# Two Helices and a Tail Against a Luciferase-Like Domain

The target is a bacterial luciferase-like domain-containing protein, which may be one domain of a longer chain. The binder is a 63-residue minibinder. Every structure and every binding outcome described here is computed; none has been measured at the bench.

Target sequence: MKIGVFATFMSPQATPQMISDFGRRAEGMGIESIWMGEHVALFDRNTYGYPGTKDGRIPVPDGGGMLDVVATFGFLAAATTKLRLGTGVALVPQRNPIYTAKEMCTLDWLTDGRIDFGIGVGWNKEEVEACGYRWEDRGQRCDEFLEVMRRLWTEPVVDFAGKWVKFETMRLDPKPIQKPHVPIIVGGYADAAFRRAVRFGAGWYGFNLDPERTKGMLAKLDDAFAKAGRKRGKDFEIIITPPMGASADSLKAYADLGVDRLVVMLGSQRAEKVTPRLAEIETLVKQAA

Starting design: SEEERKRRREEMMKMMEKMMQEFMEQMKKRGDDDDVQDSAYVFMVILMNNVFDDFDDDDLLDF

A model of the two together, with the target as the first chain:
Amino acid sequence: MKIGVFATFMSPQATPQMISDFGRRAEGMGIESIWMGEHVALFDRNTYGYPGTKDGRIPVPDGGGMLDVVATFGFLAAATTKLRLGTGVALVPQRNPIYTAKEMCTLDWLTDGRIDFGIGVGWNKEEVEACGYRWEDRGQRCDEFLEVMRRLWTEPVVDFAGKWVKFETMRLDPKPIQKPHVPIIVGGYADAAFRRAVRFGAGWYGFNLDPERTKGMLAKLDDAFAKAGRKRGKDFEIIITPPMGASADSLKAYADLGVDRLVVMLGSQRAEKVTPRLAEIETLVKQAA
Amino acid sequence: SEEERKRRREEMMKMMEKMMQEFMEQMKKRGDDDDVQDSAYVFMVILMNNVFDDFDDDDLLDF
């Protein structure tokens, strides 16, 4: 089982030097991947509220902001040679699929095939709509966008006539270094996410899952494969971020479930906290070997 | 139905609140008290990416 890190680079703590040094240090410690989540914008209030808040307002620290995943991975690509870079997750239905396909191809080229394209549908109606996309059809639109990107990554010239995307004779180059294309890693707990993983995925990503919850989710994933008349292949990757505070004692439990990659949370980005946390993660790398 | 979607949403909000409490407790146990609020914010928005995907009933929403 391989060990990655879920690193939430945010201003002001994640300086350019902190990010590049973190990438080099993580790679030198045998950490196999860095993963980042995506939010292009957040909102003080939203339609569905924020969990655990007294007034339904976002609990934002002053001056804090998540960095863009694509731009940050371009920066990290220059500082690293072996480290995989995973989107955990890119919010496909609020992004133009042609731009997204080009960005993933470019990152894959710049990294010589080290990109994992983790995808989800998103939860934030206001963000989806502000990006210019309809909220209500985000799942079906996600599926069409993934098909557009998969065809642009694999076919020299593409004609496409879908509900949201229409074009003729498009060429998108370069093609991904990875074959047949950049691995699509589907995130989410929903039945629709499991169906999407069966249809498009080279893997499935589960965030904040202990071994018992992981077992339950894998049963649902295998049911989705069975309903499609298929069996989950050995090359289909299971990627899990455990809850914060997961011990080395849990590594065997995840391995016995068939988890391929365990992506542990970094936590604090303060310099005095990052160094000891990386040492803890390095211990997990050695014990998982 | 809209009532079923509302009920499922409420259940998921409660589940996420519990997961956030567990996360904050772990941060405190690790001696990361100064960072709990910043880390909880990022944890919440990433967690929501995984949970609210359950409300994507797109086969019924596209007319």

In the starting model, two helices and a loop-rich tail lie on the target. Helix 1 runs its methionines (M13, M16, M19, M27) along target residues P51, R213 and M244, with F23 against M244 and M265. At its end, R30 forms a salt bridge with the target's E280.

Helix 2 is the more deeply engaged. D32 and D35 pair with the target's K273 and R270, while Y41, M44, V45 and M48 cover a largely nonpolar stretch that includes L42, P51, P61 and W123. N49 hydrogen-bonds to H39 and W123, and N50 sits by Y189 and F207. The tail, from D53 onward, passes V121, R138 and A190.

Each round applies its replacements to the reference, meaning the best design so far. A variant becomes the new reference only if it is predicted to do better.

## Round 1: E22D/D32F

E22, on helix 1, lies only marginally near the target's R213. D32, at the start of helix 2, packs against K273 and forms a salt bridge with it. The first replacement shortens an acid; the second swaps an acid for an aromatic ring.

Predicted affinity falls sharply, and the reference stays as it was. The model no longer places the binder with any confidence, so there are no new contacts to read. Phenylalanine cannot pair with the charge of K273, which probably contributes, though the two replacements are not separated.

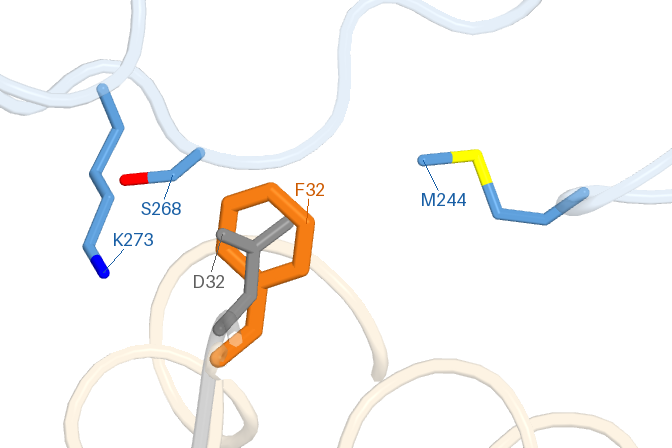
Close-up of D32F, with the old side chain in gray, the new one in orange and target residues M244, S268 and K273 in blue. Throughout, dashed lines are the polar contacts of just the one model drawn; the text counts only contacts that most of the models share.

## Round 2: M44H/M48V/D53T/D56S

Two replacements fall on the buried face of helix 2, where M44 packs against Y50, P51 and P59, and M48 against P51 and W123. The other two are in the tail: D53 rests on V121, and D56 sits at the edge of R138's reach.

The predicted effect is strongly negative, and none of the four is kept. Again the binder has no reliable placement. Histidine is more polar than methionine and may suit the tyrosine and prolines around position 44 less well, but any of the four could be responsible.

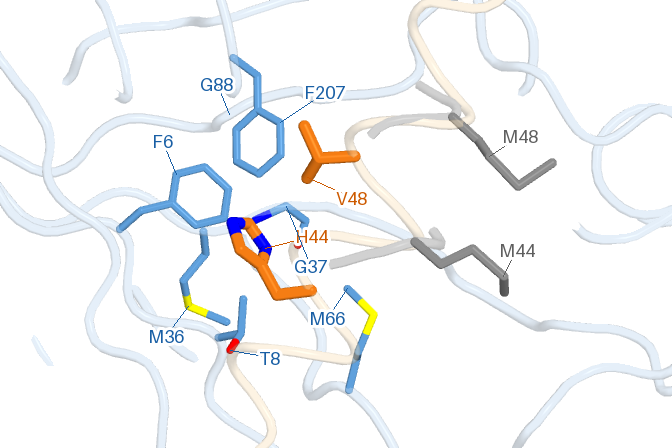
M44H and M48V, with the variant laid onto the earlier design's pose, near target residues F6, T8, M36, G37, M66, G88 and F207.

## Round 3: Q26V/D56S

Q26, on helix 1, packs against M244 and G245. D56S returns, this time without changes on helix 2.

Computed binding is essentially unchanged, so the reference stands. V26 keeps M244 but loses G245, as might be expected of a shorter side chain, and S56 has no lasting contact. N50 also loses its packing on Y189, and D54 its packing on A190. Neither replaced position appears to be carrying much of the predicted binding.

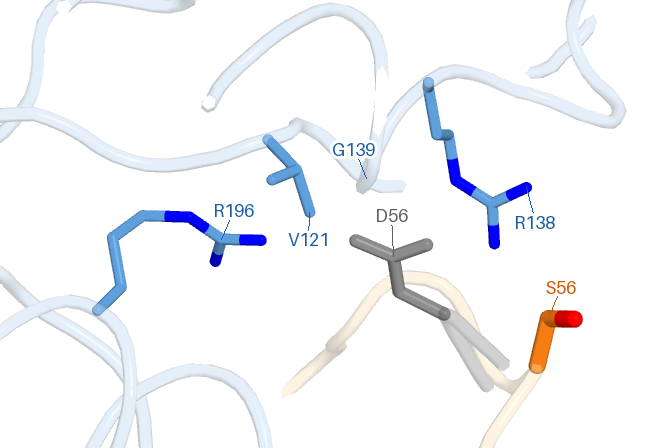
Close-up of D56S with target residues V121, R138, G139 and R196.

## Round 4: D32E/D54F

D32 changes again, now to the longer acid, so its negative charge remains. In the tail, D54, which packs against A190, becomes phenylalanine.

This pair is expected to reduce affinity severely, and it is dropped. No dependable pose survives. Keeping the charge at position 32 did not rescue this combination, but the bulky, nonpolar F54 may be just as much to blame.

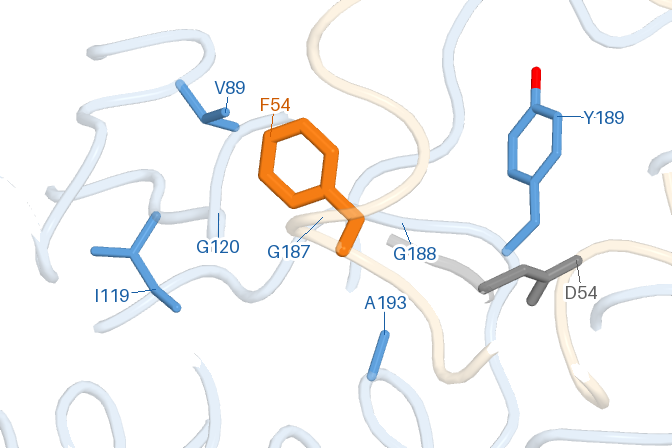
D54F, with the variant laid onto the earlier design's pose, near target residues V89, I119, G120, G187, G188, Y189 and A193.

## Round 5: M44W

This replacement stands alone. M44 packs against Y50, P51 and P59 from the middle of helix 2.

Predicted affinity falls, and methionine stays in the reference. The model does not settle on a placement for the variant. Tryptophan is much larger and more rigid than methionine, and probably fits poorly in the space beside that tyrosine and those prolines.

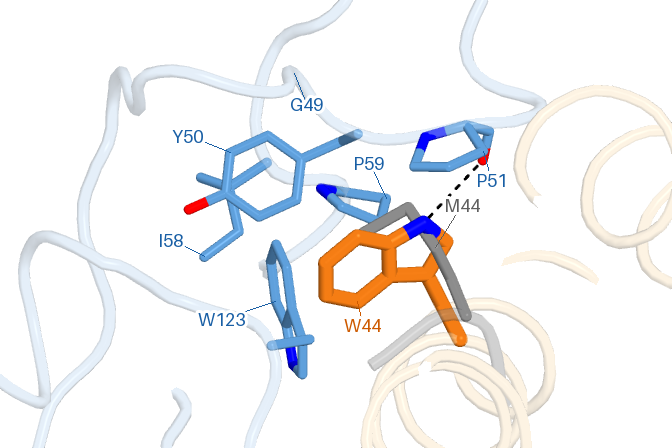
Close-up of M44W with target residues G49, Y50, P51, I58, P59 and W123.

## Round 6: N49D/D59S

N49, on helix 2, hydrogen-bonds to H39 and W123 and packs against W123. D59, in the tail, has only marginal contact with Q140 and R195.

Computed binding goes up, and both replacements enter the reference. D49 keeps the same hydrogen bonds and packing, while S59 now packs against Q140. On helix 1, M27 moves from M244 to G267. The contacts change little; a negative charge near H39 may help, but this round cannot separate it from the change at 59.

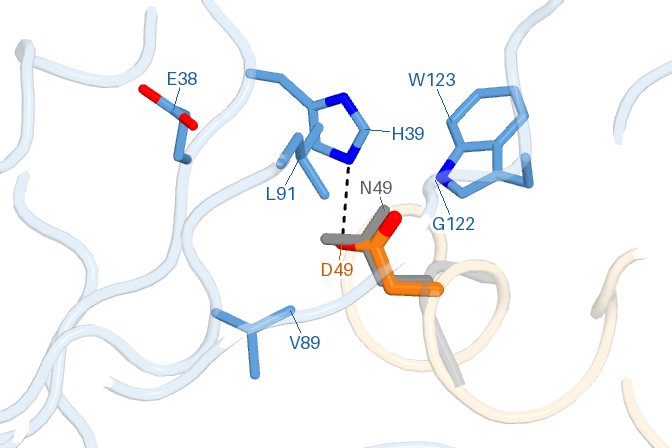
Close-up of N49D with target residues E38, H39, V89, L91, G122 and W123.

## Round 7: E17R/V45L/M48L/D49N

E17 packs against P51 and G52 from helix 1. On helix 2, V45 packs against H39, L42, M66 and W123, and its backbone hydrogen-bonds to W123; M48 covers P51 and W123. D49N restores the starting asparagine.

Predicted affinity falls, and the reference is unchanged. R17 keeps only P51, and L48 keeps both of its partners. L45 loses W123 altogether, including the backbone hydrogen bond. N49 still bonds to H39 and W123 and adds the backbone of E38, yet no longer packs on W123. Weaker contact with W123 is a plausible cause, though four changes are mixed together.

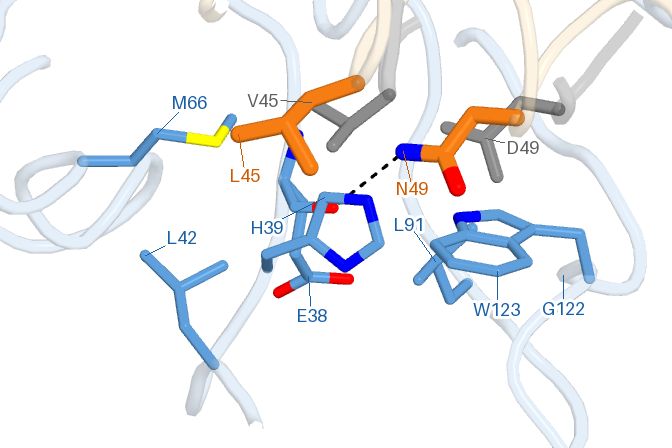
Close-up of D49N and V45L with target residues E38, H39, L42, M66, L91, G122 and W123.

## Round 8: D49Q

Here position 49 changes by itself. D49 hydrogen-bonds to H39 and W123 and packs against W123.

The predicted effect is negative, so aspartate remains. Q49 hydrogen-bonds to the backbone of E38 instead, and packs against L91 and W123. Glutamine is longer and uncharged, and the likely cost is the loss of both original hydrogen bonds.

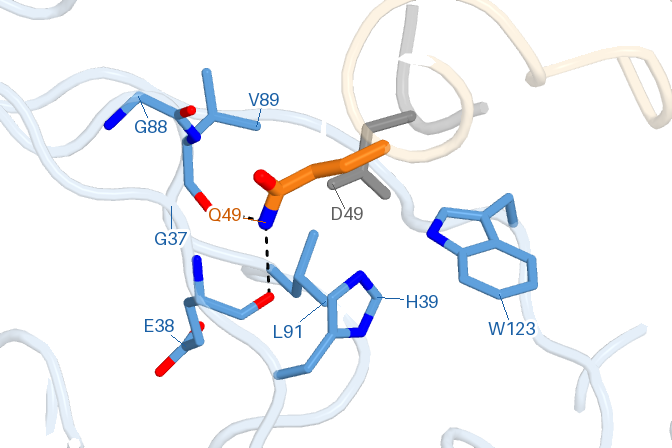
Close-up of D49Q with target residues G37, E38, H39, G88, V89, L91 and W123.

## Round 9: D49F/D57Q

Position 49 now receives an aromatic ring in place of the acid that bonds to H39 and W123. D57, in the tail, is only marginally in contact with G139 and Q140.

The pair is expected to reduce affinity greatly, and the reference holds. The predicted placement is lost. Phenylalanine's side chain cannot form the hydrogen bonds D49 makes, a likely contributor, although D57Q was not tested apart from it.

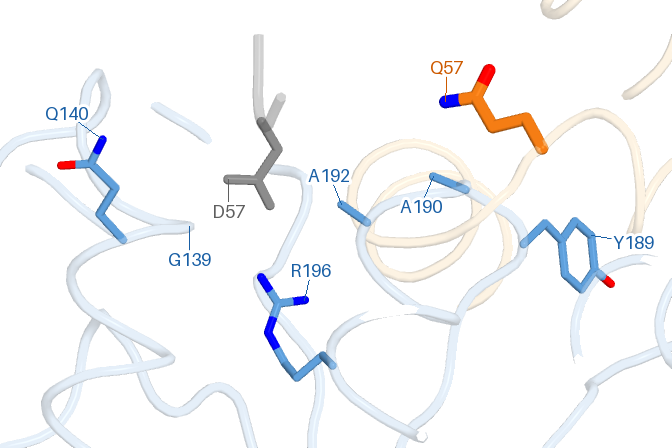
D57Q, with the variant laid onto the earlier design's pose, near target residues G139, Q140, Y189, A190, A192 and R196.

## Round 10: D38P

D38 lies in the first half of helix 2, packed against M10 and P61.

Computed binding goes down, and D38 stays. P38 touches the same two residues, so its direct contacts do not explain the drop. Elsewhere, D56 gains a salt bridge with R138, while M13 loses Y50 and S59 loses Q140. Proline is a poor fit inside a helix because it lacks the backbone hydrogen that helices use, so the harm may come from strain on the binder itself.

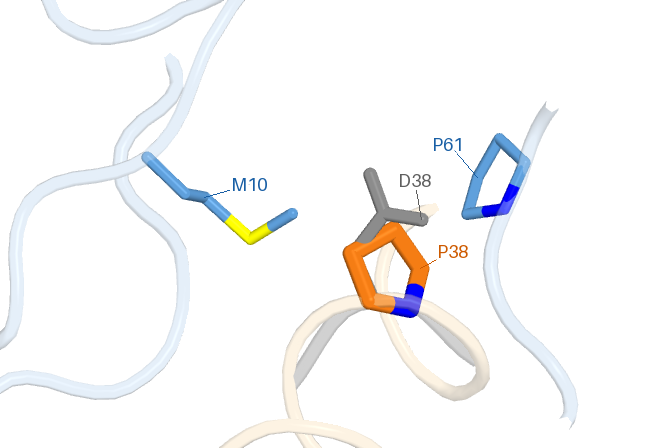
Close-up of D38P with target residues M10 and P61.

## Round 11: L60D

L60 is in the tail, where it packs against A192.

Predicted affinity rises, and D60 joins the reference. The new side chain has no steady contact with the target. Farther away, the Y41 side chain hydrogen-bonds to the backbone of M66 and gives up I58, which M44 picks up. The contacts do not account for the gain directly; perhaps a charged residue simply suits a water-exposed loop better than leucine.

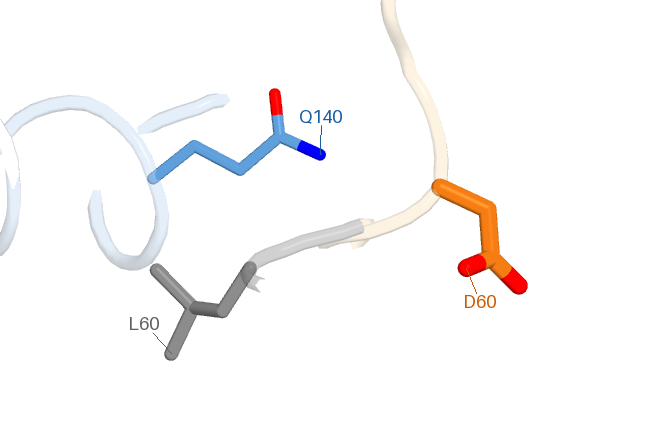
Close-up of L60D, with the old binder laid onto the new pose, near target residue Q140.

## Round 12: N50F/D53A

N50, near the end of helix 2, packs against Y189 and F207 and shares a backbone-to-backbone hydrogen bond with Y189. D53, just past the helix, skirts several residues, among them V121, R138 and A190, without firm contact.

Together the replacements are expected to enhance affinity, and both are carried forward. F50 keeps the backbone bond and packs against V89, G187, G188, Y189, Y205, G206 and F207. A53 stays marginal, near V121 and G122. An aromatic ring among aromatic and nonpolar neighbors is a sensible explanation, though D53A may also play a part.

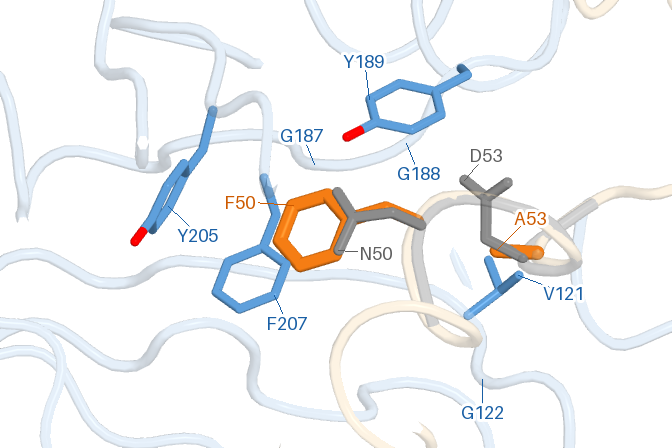
Close-up of N50F and D53A with target residues V121, G122, G187, G188, Y189, Y205 and F207.

## Round 13: V45I/F52M/L61I/F63L

V45 packs against H39, L42, M66 and W123, with backbone hydrogen bonds to H39 and W123. F52, at the end of helix 2, is marginal to W123 and R138. In the tail, L61 packs against A190, and F63 against Y189 and M217.

The predicted effect is positive, and all four replacements are adopted. I45 keeps H39, L42 and W123 but loses M66 and the backbone bond to H39. M52 remains marginal, I61 has no steady contact, and L63 only grazes R195. D57 does gain packing on R138. On balance, the contacts leave the improvement unexplained, and no single replacement can claim it.

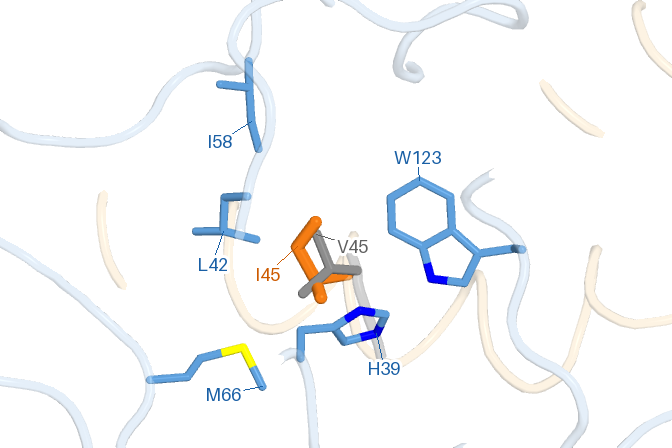
Close-up of V45I with target residues H39, L42, I58, M66 and W123.

## Round 14: D34E/V42L

D34, early in helix 2, has no steady partner. V42, farther along, packs against T8 and M10.

Computed binding barely moves, so the reference is retained. E34 forms a salt bridge with R270, and L42 adds M66 to its neighbors; meanwhile Y41 loses M10 and D57 loses R138. Since D35 already pairs with R270, a second acid there may add little.

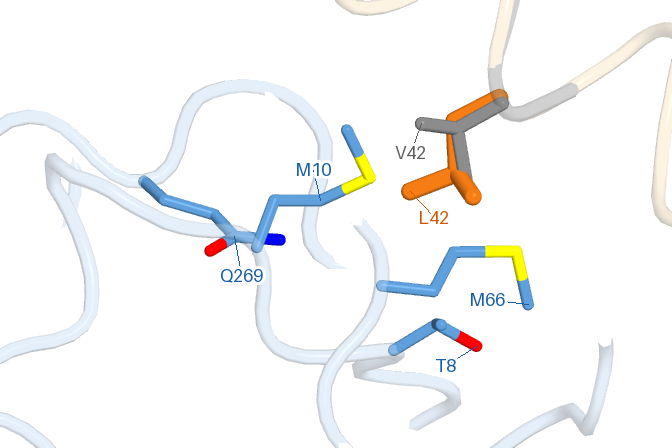
Close-up of V42L with target residues T8, M10, M66 and Q269.

## Round 15: D35E/M48V

D35 hydrogen-bonds to S268, packs against S268 and R270, and forms a salt bridge with R270. M48 packs against P51 and W123.

Predicted affinity falls, and neither replacement is kept. E35 packs against G267 and hydrogen-bonds to the backbone of S268, but its salt bridge with R270 is gone. V48 touches the same residues as M48. On helix 1, E22 gains a salt bridge with R213, while M20 loses P51. Losing the charge pair at R270 is the likeliest reason, with M48V still a possible contributor.

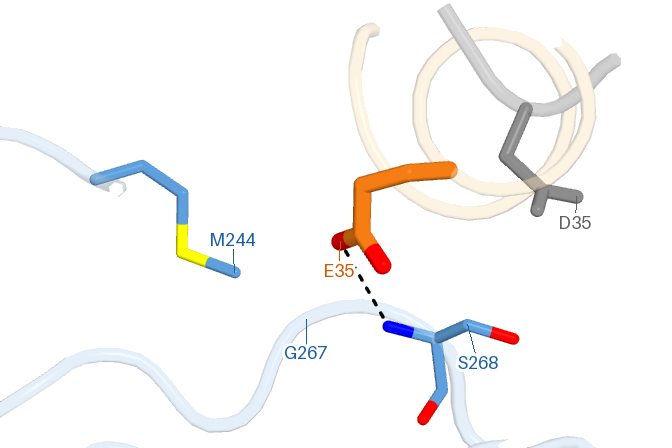
Close-up of D35E, with the old binder laid onto the new pose, near target residues M244, G267 and S268.

## The final design

The best design is therefore the reference from round 13, carrying V45I, N49D, N50F, F52M, D53A, D59S, L60D, L61I and F63L. Its predicted affinity is far above the starting design's, and its pose is modelled with confidence.

Final design: SEEERKRRREEMMKMMEKMMQEFMEQMKKRGDDDDVQDSAYVFMIILMDFVMADFDDDSDIDL

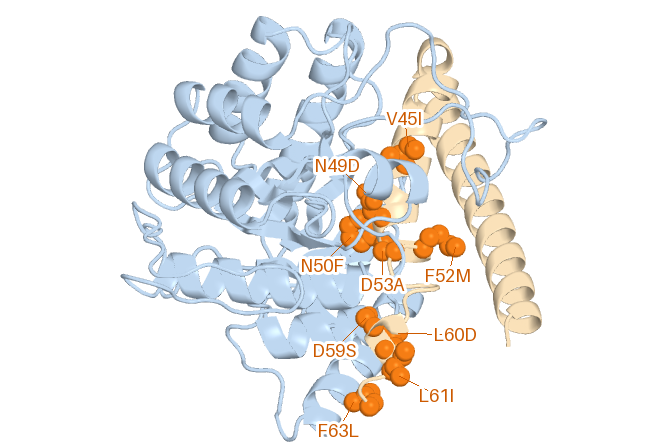
The whole final complex, with the target in pale blue, the binder in pale orange and the side chains that differ from the start as orange spheres.

## What this target wants from a binder

The predictions favor a helix 2 that is acidic at its start and nonpolar through its middle. D35 answers R270, and lengthening it to glutamate loses that salt bridge. D32 answers K273; both replacements there did badly, but always with a partner change, so its importance is likely rather than shown.

In the middle, M44 beside Y50, P51 and P59 looks best left as methionine: tryptophan alone lowers predicted affinity, and histidine fails in a group. Position 45 needs a nonpolar side chain that stays against W123, as isoleucine does. Aspartate is the favored choice at 49, where it bonds to H39 and W123; glutamine alone is worse, and asparagine and phenylalanine do worse in combinations. At 50, a large aromatic suits the surroundings of Y189, Y205 and F207, with some credit possibly due to D53A.

Helix 1 supports this with methionines over P51, F23 against M244 and M265, and R30 paired with E280. Position 26 seems tolerant. In the tail, aspartate is preferred to leucine at 60, and in the final model D54 forms a salt bridge with R196.

The predictions advise against proline within helix 2, against removing the acids that face R270 and K273, and against trading D49's hydrogen bonds for length or bulk. They also caution that added contacts alone, as at positions 34 and 42, need not bring stronger predicted binding.